# Point mutants of a nanobody against a DUF559 domain-containing protein

The target is a DUF559 domain-containing protein from Hyphomicrobiales: MERFKARARSLRASQTNAEAKLWQALRNRRLARWKFRRQHPIDRYVVDFVTLDGKLTVEVDGATHSTSSELKRDEARTKVLEACGFLVVRVTNTDVYENLEGVLETIETSLRFE

The starting binder is a nanobody (VHH): QWQLVESGGGLVQAGGSLRLSCTASGRSLSRFAVGWYRQTAGNEREWVAYIDPDGSTDYADSVKGRFTISRDNAKNTVYLQMNSLKPEDTAVYYCAALIFLKGSSNGTIVFQSWGQGTPVTVSS

Predicted complex (target, then binder):
Amino acid sequence: MERFKARARSLRASQTNAEAKLWQALRNRRLARWKFRRQHPIDRYVVDFVTLDGKLTVEVDGATHSTSSELKRDEARTKVLEACGFLVVRVTNTDVYENLEGVLETIETSLRFE
Amino acid sequence: QWQLVESGGGLVQAGGSLRLSCTASGRSLSRFAVGWYRQTAGNEREWVAYIDPDGSTDYADSVKGRFTISRDNAKNTVYLQMNSLKPEDTAVYYCAALIFLKGSSNGTIVFQSWGQGTPVTVSS
Repeated sequence: MERFKARARSLRASQTNAEAKLWQALRNRRLARWKFRRQHPIDRYVVDFVTLDGKLTVEVDGATHSTSSELKRDEARTKVLEACGFLVVRVTNTDVYENLEGVLETIETSLRFE
Repeated sequence: QWQLVESGGGLVQAGGSLRLSCTASGRSLSRFAVGWYRQTAGNEREWVAYIDPDGSTDYADSVKGRFTISRDNAKNTVYLQMNSLKPEDTAVYYCAALIFLKGSSNGTIVFQSWGQGTPVTVSS
């Protein structure tokens, strides 16, 4: 019982830390002066991070999307966000922890340039 | 707003040629890698060709020397020139706009967006 509860707490803490770690790099226009917001509503969804001027969202996903219903829910979410004009970049917690520089470079190069 | 649209498919005799187009709207395609894929009934999509933002290309062995991928950023379009077509090239052809994670050795895809597909039939 206690081992299971500790595992659940560890998983939740790791997910929160990845989002917090990415937010520290995005907040206050730190990434190429783009304004990012977190936990922002777009249509029926709340996205982890978004820059409205850049029309790009960033989702920090858990380890896997292996079930058929999870993949379909992700596809539906992506369709709605794209219909609203946003690119949807998805990275994992591991990507953020182990390759934050790559995540940030990817986001920056993906931002809308017109 | 963002949309990829394939065109140029159709019926062609073996040995003939077709040029497929993948045109984006709503956002510039120039910062995306673009891949062409094809699919026959009951099978997974098969990679055919790839062009990255800097213009580097790669091809599946089955089409090397016959197919050429190219990019025209002014028209927001990527082309697949298909020459010396064979009945085995019959499939629905899809383009995909892709973003790879920087610093990943395994080519991790963090964004992908697909067109609707354009059918190609090569008759013998």

Numbering is sequential along each chain, not by an antibody scheme. The site spans the target strand from Leu87 to Thr92, nearby Lys55, Asp95 and Asn99, and the helix bearing Val103 and Thr106. The binder's CDR3 lies along the strand and helix, while CDR1 meets target Lys55, Leu87, Arg112 and Phe113.

All structures are computer models, and all effects on binding are predicted from them, not measured. Each mutant is compared with its parent, the best design up to that point.

## I99Y

I99Y, in CDR3, ranks lower than the parent. Binder Ile99 only grazes target Thr106 and Ser110, and with tyrosine the complex cannot be modelled reliably. The ring may be too large for the space beside the helix.

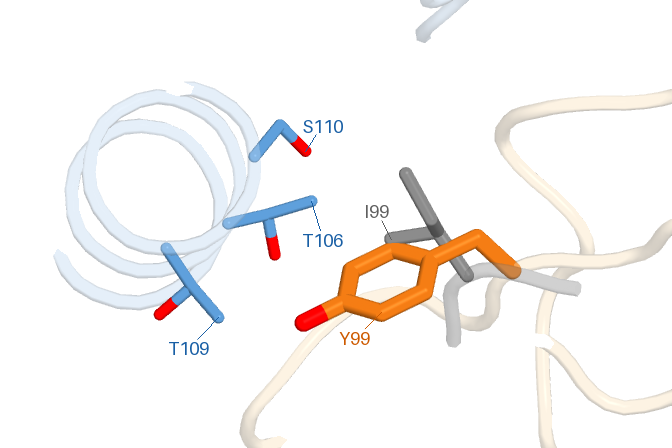
I99Y with target Thr106, Thr109 and Ser110, showing the old side chain in gray, the new in orange and target residues in blue. Here and below, any dashes link polar atoms that lie close in one sampled model; a bond that most other predictions lack is treated as absent in the text.

## V110K

V110K, in CDR3, is predicted to bind far worse. Binder Val110 rests against target Val89, Arg90 and Val91 and forms a backbone-to-backbone hydrogen bond with Arg90. The mutant has no dependable placement, plausibly because a long, charged side chain suits this largely apolar patch poorly.

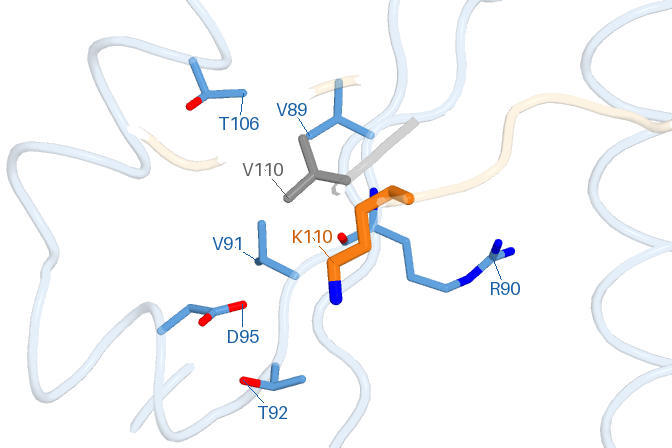
V110K with target Val89, Arg90 and Val91.

## F100Y

F100Y leaves predicted affinity about the same, and the parent is retained. The pose shifts, but either ring at this CDR3 position only brushes target Thr106, so the added hydroxyl appears to contribute little.

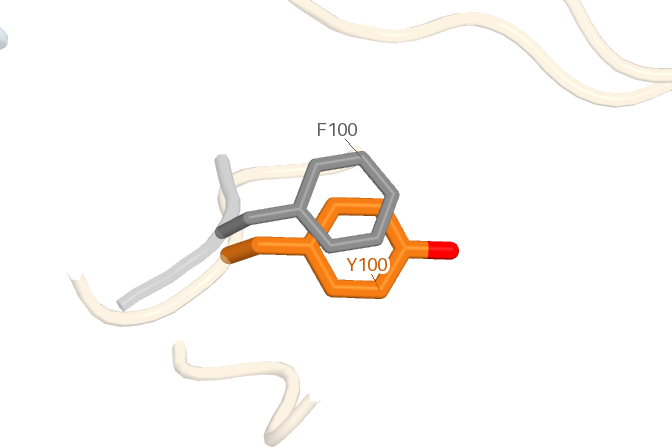
F100Y, with no target residue near enough to draw.

## T108R

Predicted affinity increases with T108R, which is carried forward. Thr108, in CDR3, has no lasting contact with the target. Arginine lies against target Asp95, forms a salt bridge with it and hydrogen-bonds to the backbone of target Arg90. Its reach and positive charge probably account for the gain.

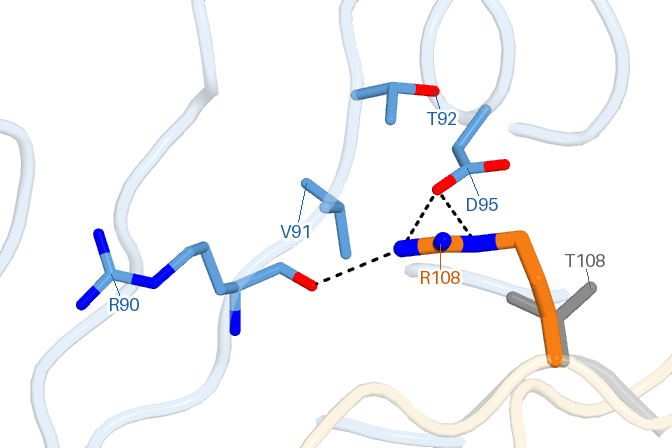
T108R with target Arg90, Val91, Thr92 and Asp95.

## I99R

The I99R mutant is predicted to bind worse. Arginine hydrogen-bonds to target Thr109 and Ser110, where isoleucine barely met the helix. These bonds may not repay the cost of fitting a larger, charged group here.

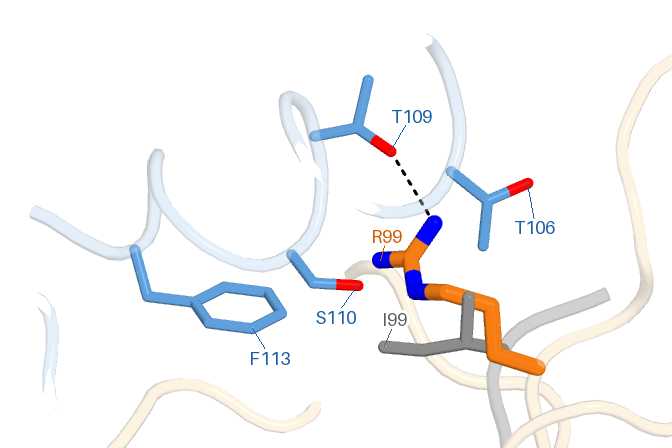
I99R with target Thr106, Thr109, Ser110 and Phe113.

## D58N

D58N, in CDR2, ranks higher and becomes the parent. The mutation removes a negative charge while keeping a similar shape. Neither residue contacts the target consistently, so the contacts do not explain the gain.

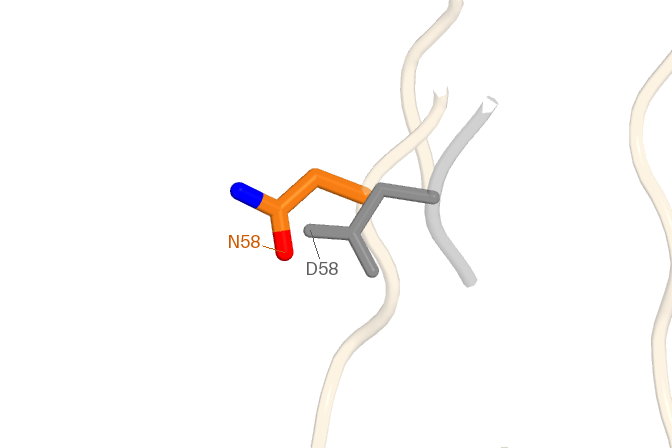
D58N, with no target residue near enough to draw.

## L101N

With L101N, predicted affinity decreases sharply. Leu101, in CDR3, sits against target Asp95 and Val103, whereas the mutant yields no reliable complex. The polar amide probably cannot replace leucine's hydrophobic packing.

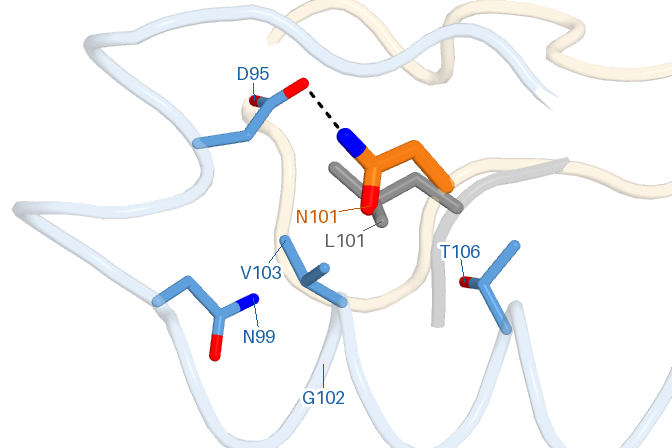
L101N with target Asp95, Asn99, Val103 and Thr106.

## F32W

F32W, in CDR1, ranks lower. Both phenylalanine and tryptophan lean on target Leu87. The larger ring finds no new partner, but the contacts do not show why it fares worse.

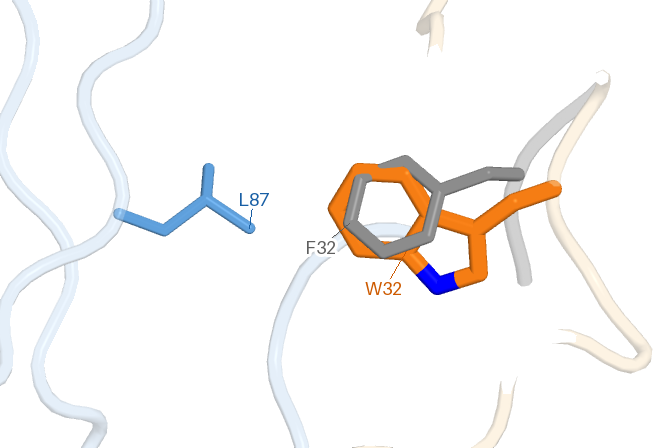
F32W with target Leu87.

## G103A

G103A is predicted to bind far worse. Gly103, in CDR3, makes only glancing contact with target Asn99, and the mutant cannot be placed with confidence. The loop may need a backbone shape that glycine adopts easily, or may lack room for a methyl group.

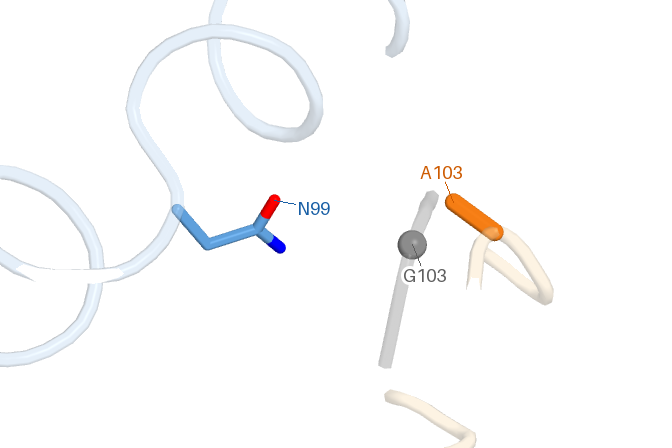
G103A laid onto the parent's pose, with target Asn99.

## K102T

Predicted affinity decreases with K102T, in CDR3. Threonine keeps the hydrogen bonds from the binder backbone to target Asn99 and Thr106, and the packing against target Gly102 and Glu105. Lysine's packing on target Thr106 gives way to a hydrogen bond, which suggests that its long carbon chain is more useful along this helix than a hydroxyl.

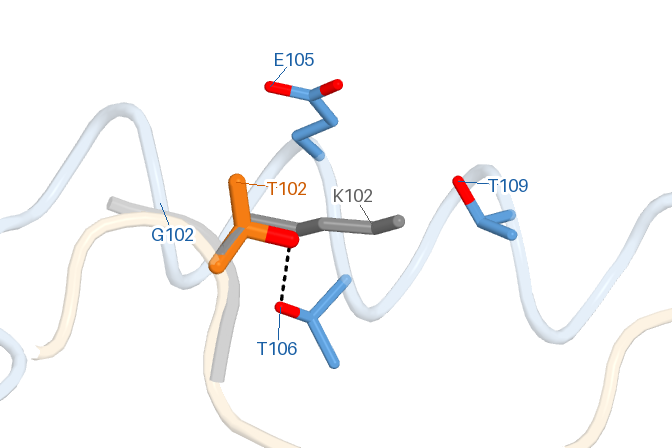
K102T with target Gly102, Glu105, Thr106 and Thr109.

## F111I

F111I, in CDR3, ranks far higher and is carried forward. Phenylalanine contacts target Leu87, while isoleucine engages both Leu87 and Val89. Binder Trp2 also gains packing against target Glu82 and Leu87 and a backbone-to-backbone hydrogen bond with Glu82, although binder Lys102 loses its packing on target Gly102. The smaller, branched side chain seems to fit the strand better and may let the binder's N-terminus settle against the target.

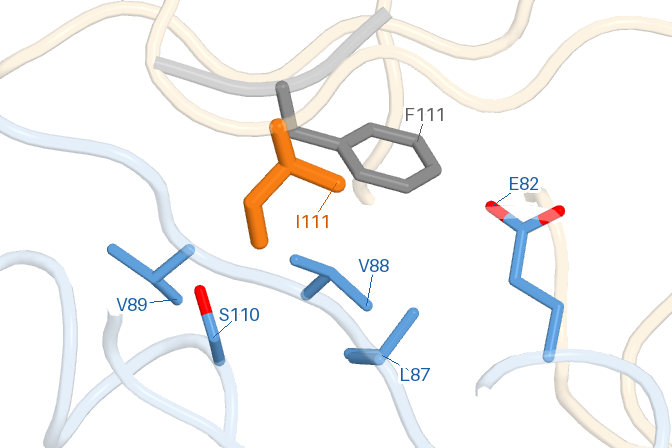
F111I with target Glu82, Leu87, Val88 and Val89.

## L101D

L101D ranks far lower. It removes the leucine that packs against target Asp95 and Val103, and the modelled complex becomes uncertain. As with asparagine, lost hydrophobic packing is the likely cause, perhaps compounded by repulsion from target Asp95.

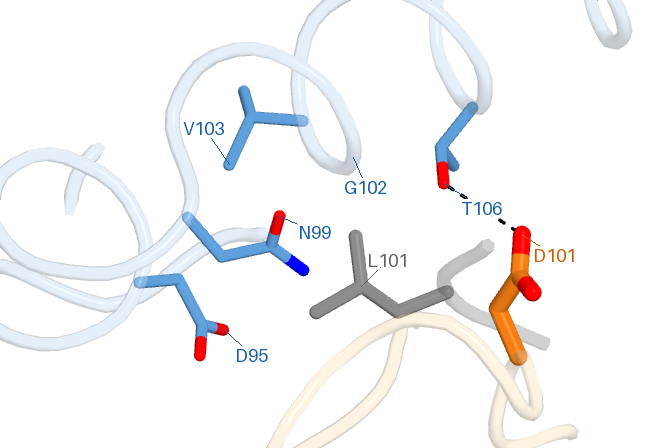
L101D with target Asp95, Asn99, Val103 and Thr106.

## R27K

R27K, in CDR1, is predicted to bind far worse. Binder Arg27 hydrogen-bonds to the backbone of target Lys55 and Gly85 and lies against target Lys55 and Leu87. Lysine gives no reliable pose despite keeping the charge, so the flat, hydrogen-bonding guanidinium group probably matters.

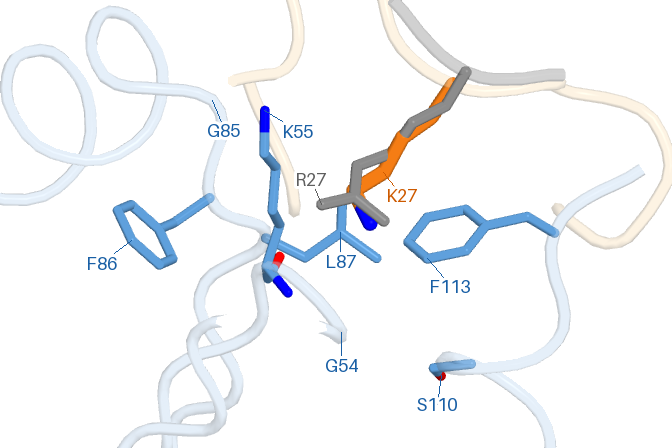
R27K laid onto the parent's pose, with target Lys55, Gly85 and Leu87.

## V110T

V110T causes a large decrease in predicted affinity. Valine's packing and backbone pairing with the strand give way to faint contact with target Val88 and Arg90. Binder Ile111 loses its packing on target Leu87, and binder Arg31 its hydrogen bond to the target Thr109 backbone, while binder Arg31 and Phe32 gain contact with target Phe113. Threonine is about the size of valine, so this result and V110K together suggest that the position needs an apolar side chain.

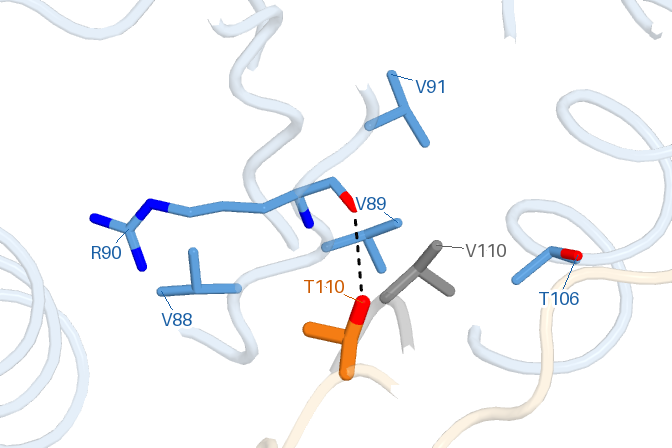
V110T with target Val88, Val89, Arg90 and Val91.

## S113H

S113H, in CDR3, ranks far lower. Histidine hydrogen-bonds to target Glu82, as serine does, and also packs against it. However, binder Trp2 loses its backbone bond and packing with that glutamate, and binder Arg27 loses its bond to target Gly85. The ring seems to gain its contact by displacing more valuable ones.

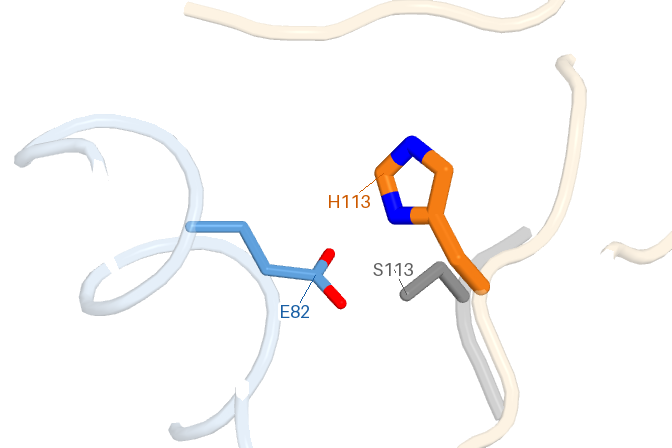
S113H with target Glu82.

## R27P

Predicted affinity decreases steeply with R27P, and no trustworthy pose emerges. Proline cannot donate arginine's hydrogen bonds to the backbone of target Lys55 and Gly85, and its rigid ring may also distort CDR1.

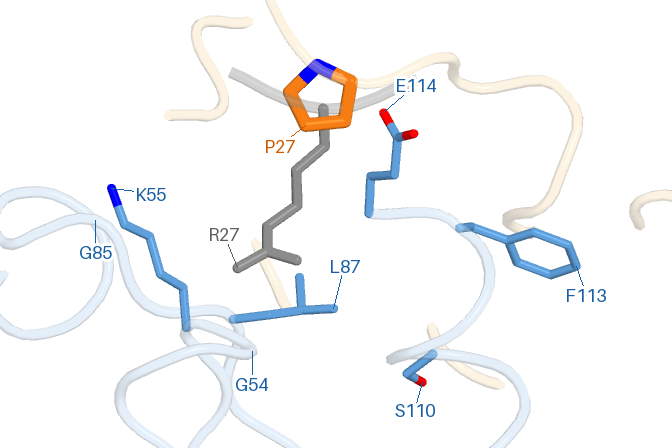
R27P with target Lys55, Gly85 and Leu87.

## R27D

R27D is predicted to bind worse. Aspartate lacks arginine's hydrogen bonds and only skims target Leu87. Binder Trp2 loses its backbone bond with target Glu82, and binder Ile111 its packing on target Leu87.

Other changes may partly compensate. Binder Arg31 moves away from the like-charged target Arg112 and bonds to the target Ser110 backbone, while binder Lys102 and Trp114 gain packing on target Gly102 and Glu75, respectively.

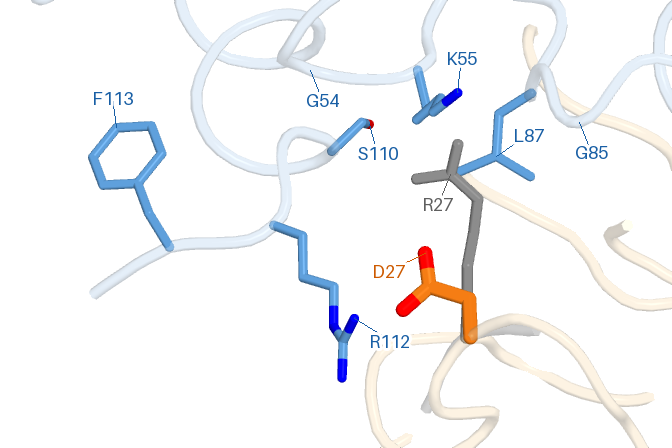
R27D with target Lys55, Gly85, Leu87 and Arg112.

## R27S

The R27S mutant ranks lower. Serine makes no persistent target contact in place of arginine's. Binder Arg31 loses its bond to the target Thr109 backbone, though it also leaves the like charge of target Arg112. Losing arginine's reach and hydrogen bonding plausibly hurts every mutant at this position, but the contacts do not explain why serine and aspartate cost less than lysine.

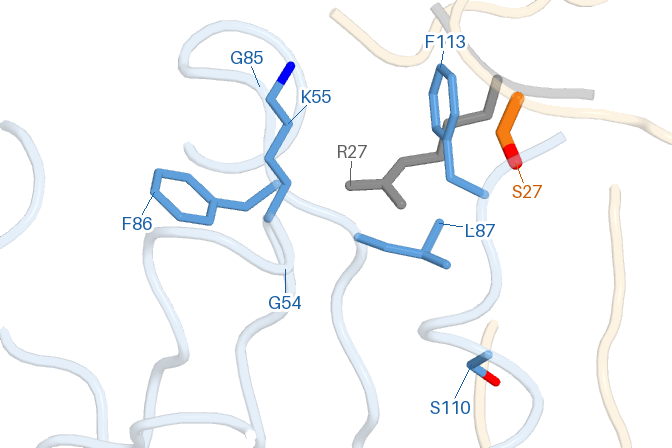
R27S with target Lys55, Gly85 and Leu87.

## The design combining D58N, T108R and F111I

The best design carries D58N, T108R and F111I, ranks far higher than the start and has a confidently modelled interface.

Its sequence is: QWQLVESGGGLVQAGGSLRLSCTASGRSLSRFAVGWYRQTAGNEREWVAYIDPDGSTNYADSVKGRFTISRDNAKNTVYLQMNSLKPEDTAVYYCAALIFLKGSSNGRIVIQSWGQGTPVTVSS

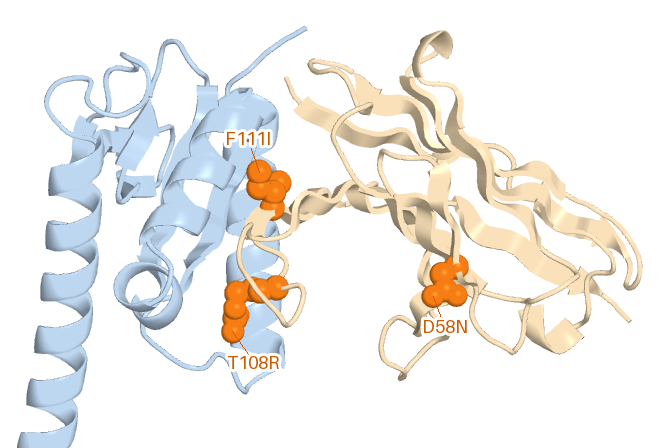
The final complex, with the target in pale blue, the binder in pale orange and side chains that differ from the start as orange spheres.

## What the predictions favor

The predictions favor aliphatic CDR3 side chains on the target's apolar surface: binder Val110 paired with the strand around target Arg90, binder Ile111 on target Leu87 and Val89, and binder Leu101 against target Val103 and Asp95.

Around this core they favor long, basic side chains. Binder Arg27 bonds to the backbone of target Lys55 and Gly85, binder Lys102 lies along the helix at target Glu105 and Thr106, and binder Arg108 forms a salt bridge with target Asp95. Binder positions 103 and 113 are best left as glycine and serine, the latter apparently leaving room for binder Trp2 at target Glu82. Asparagine is preferred to aspartate at binder position 58, for no evident structural reason.

The changes to avoid in the binder are polar or charged residues at 101 and 110, replacing Arg27 even with lysine, shortening Lys102 to threonine, and added bulk at 32, 99, 103 or 113, even where the larger side chain makes a new contact.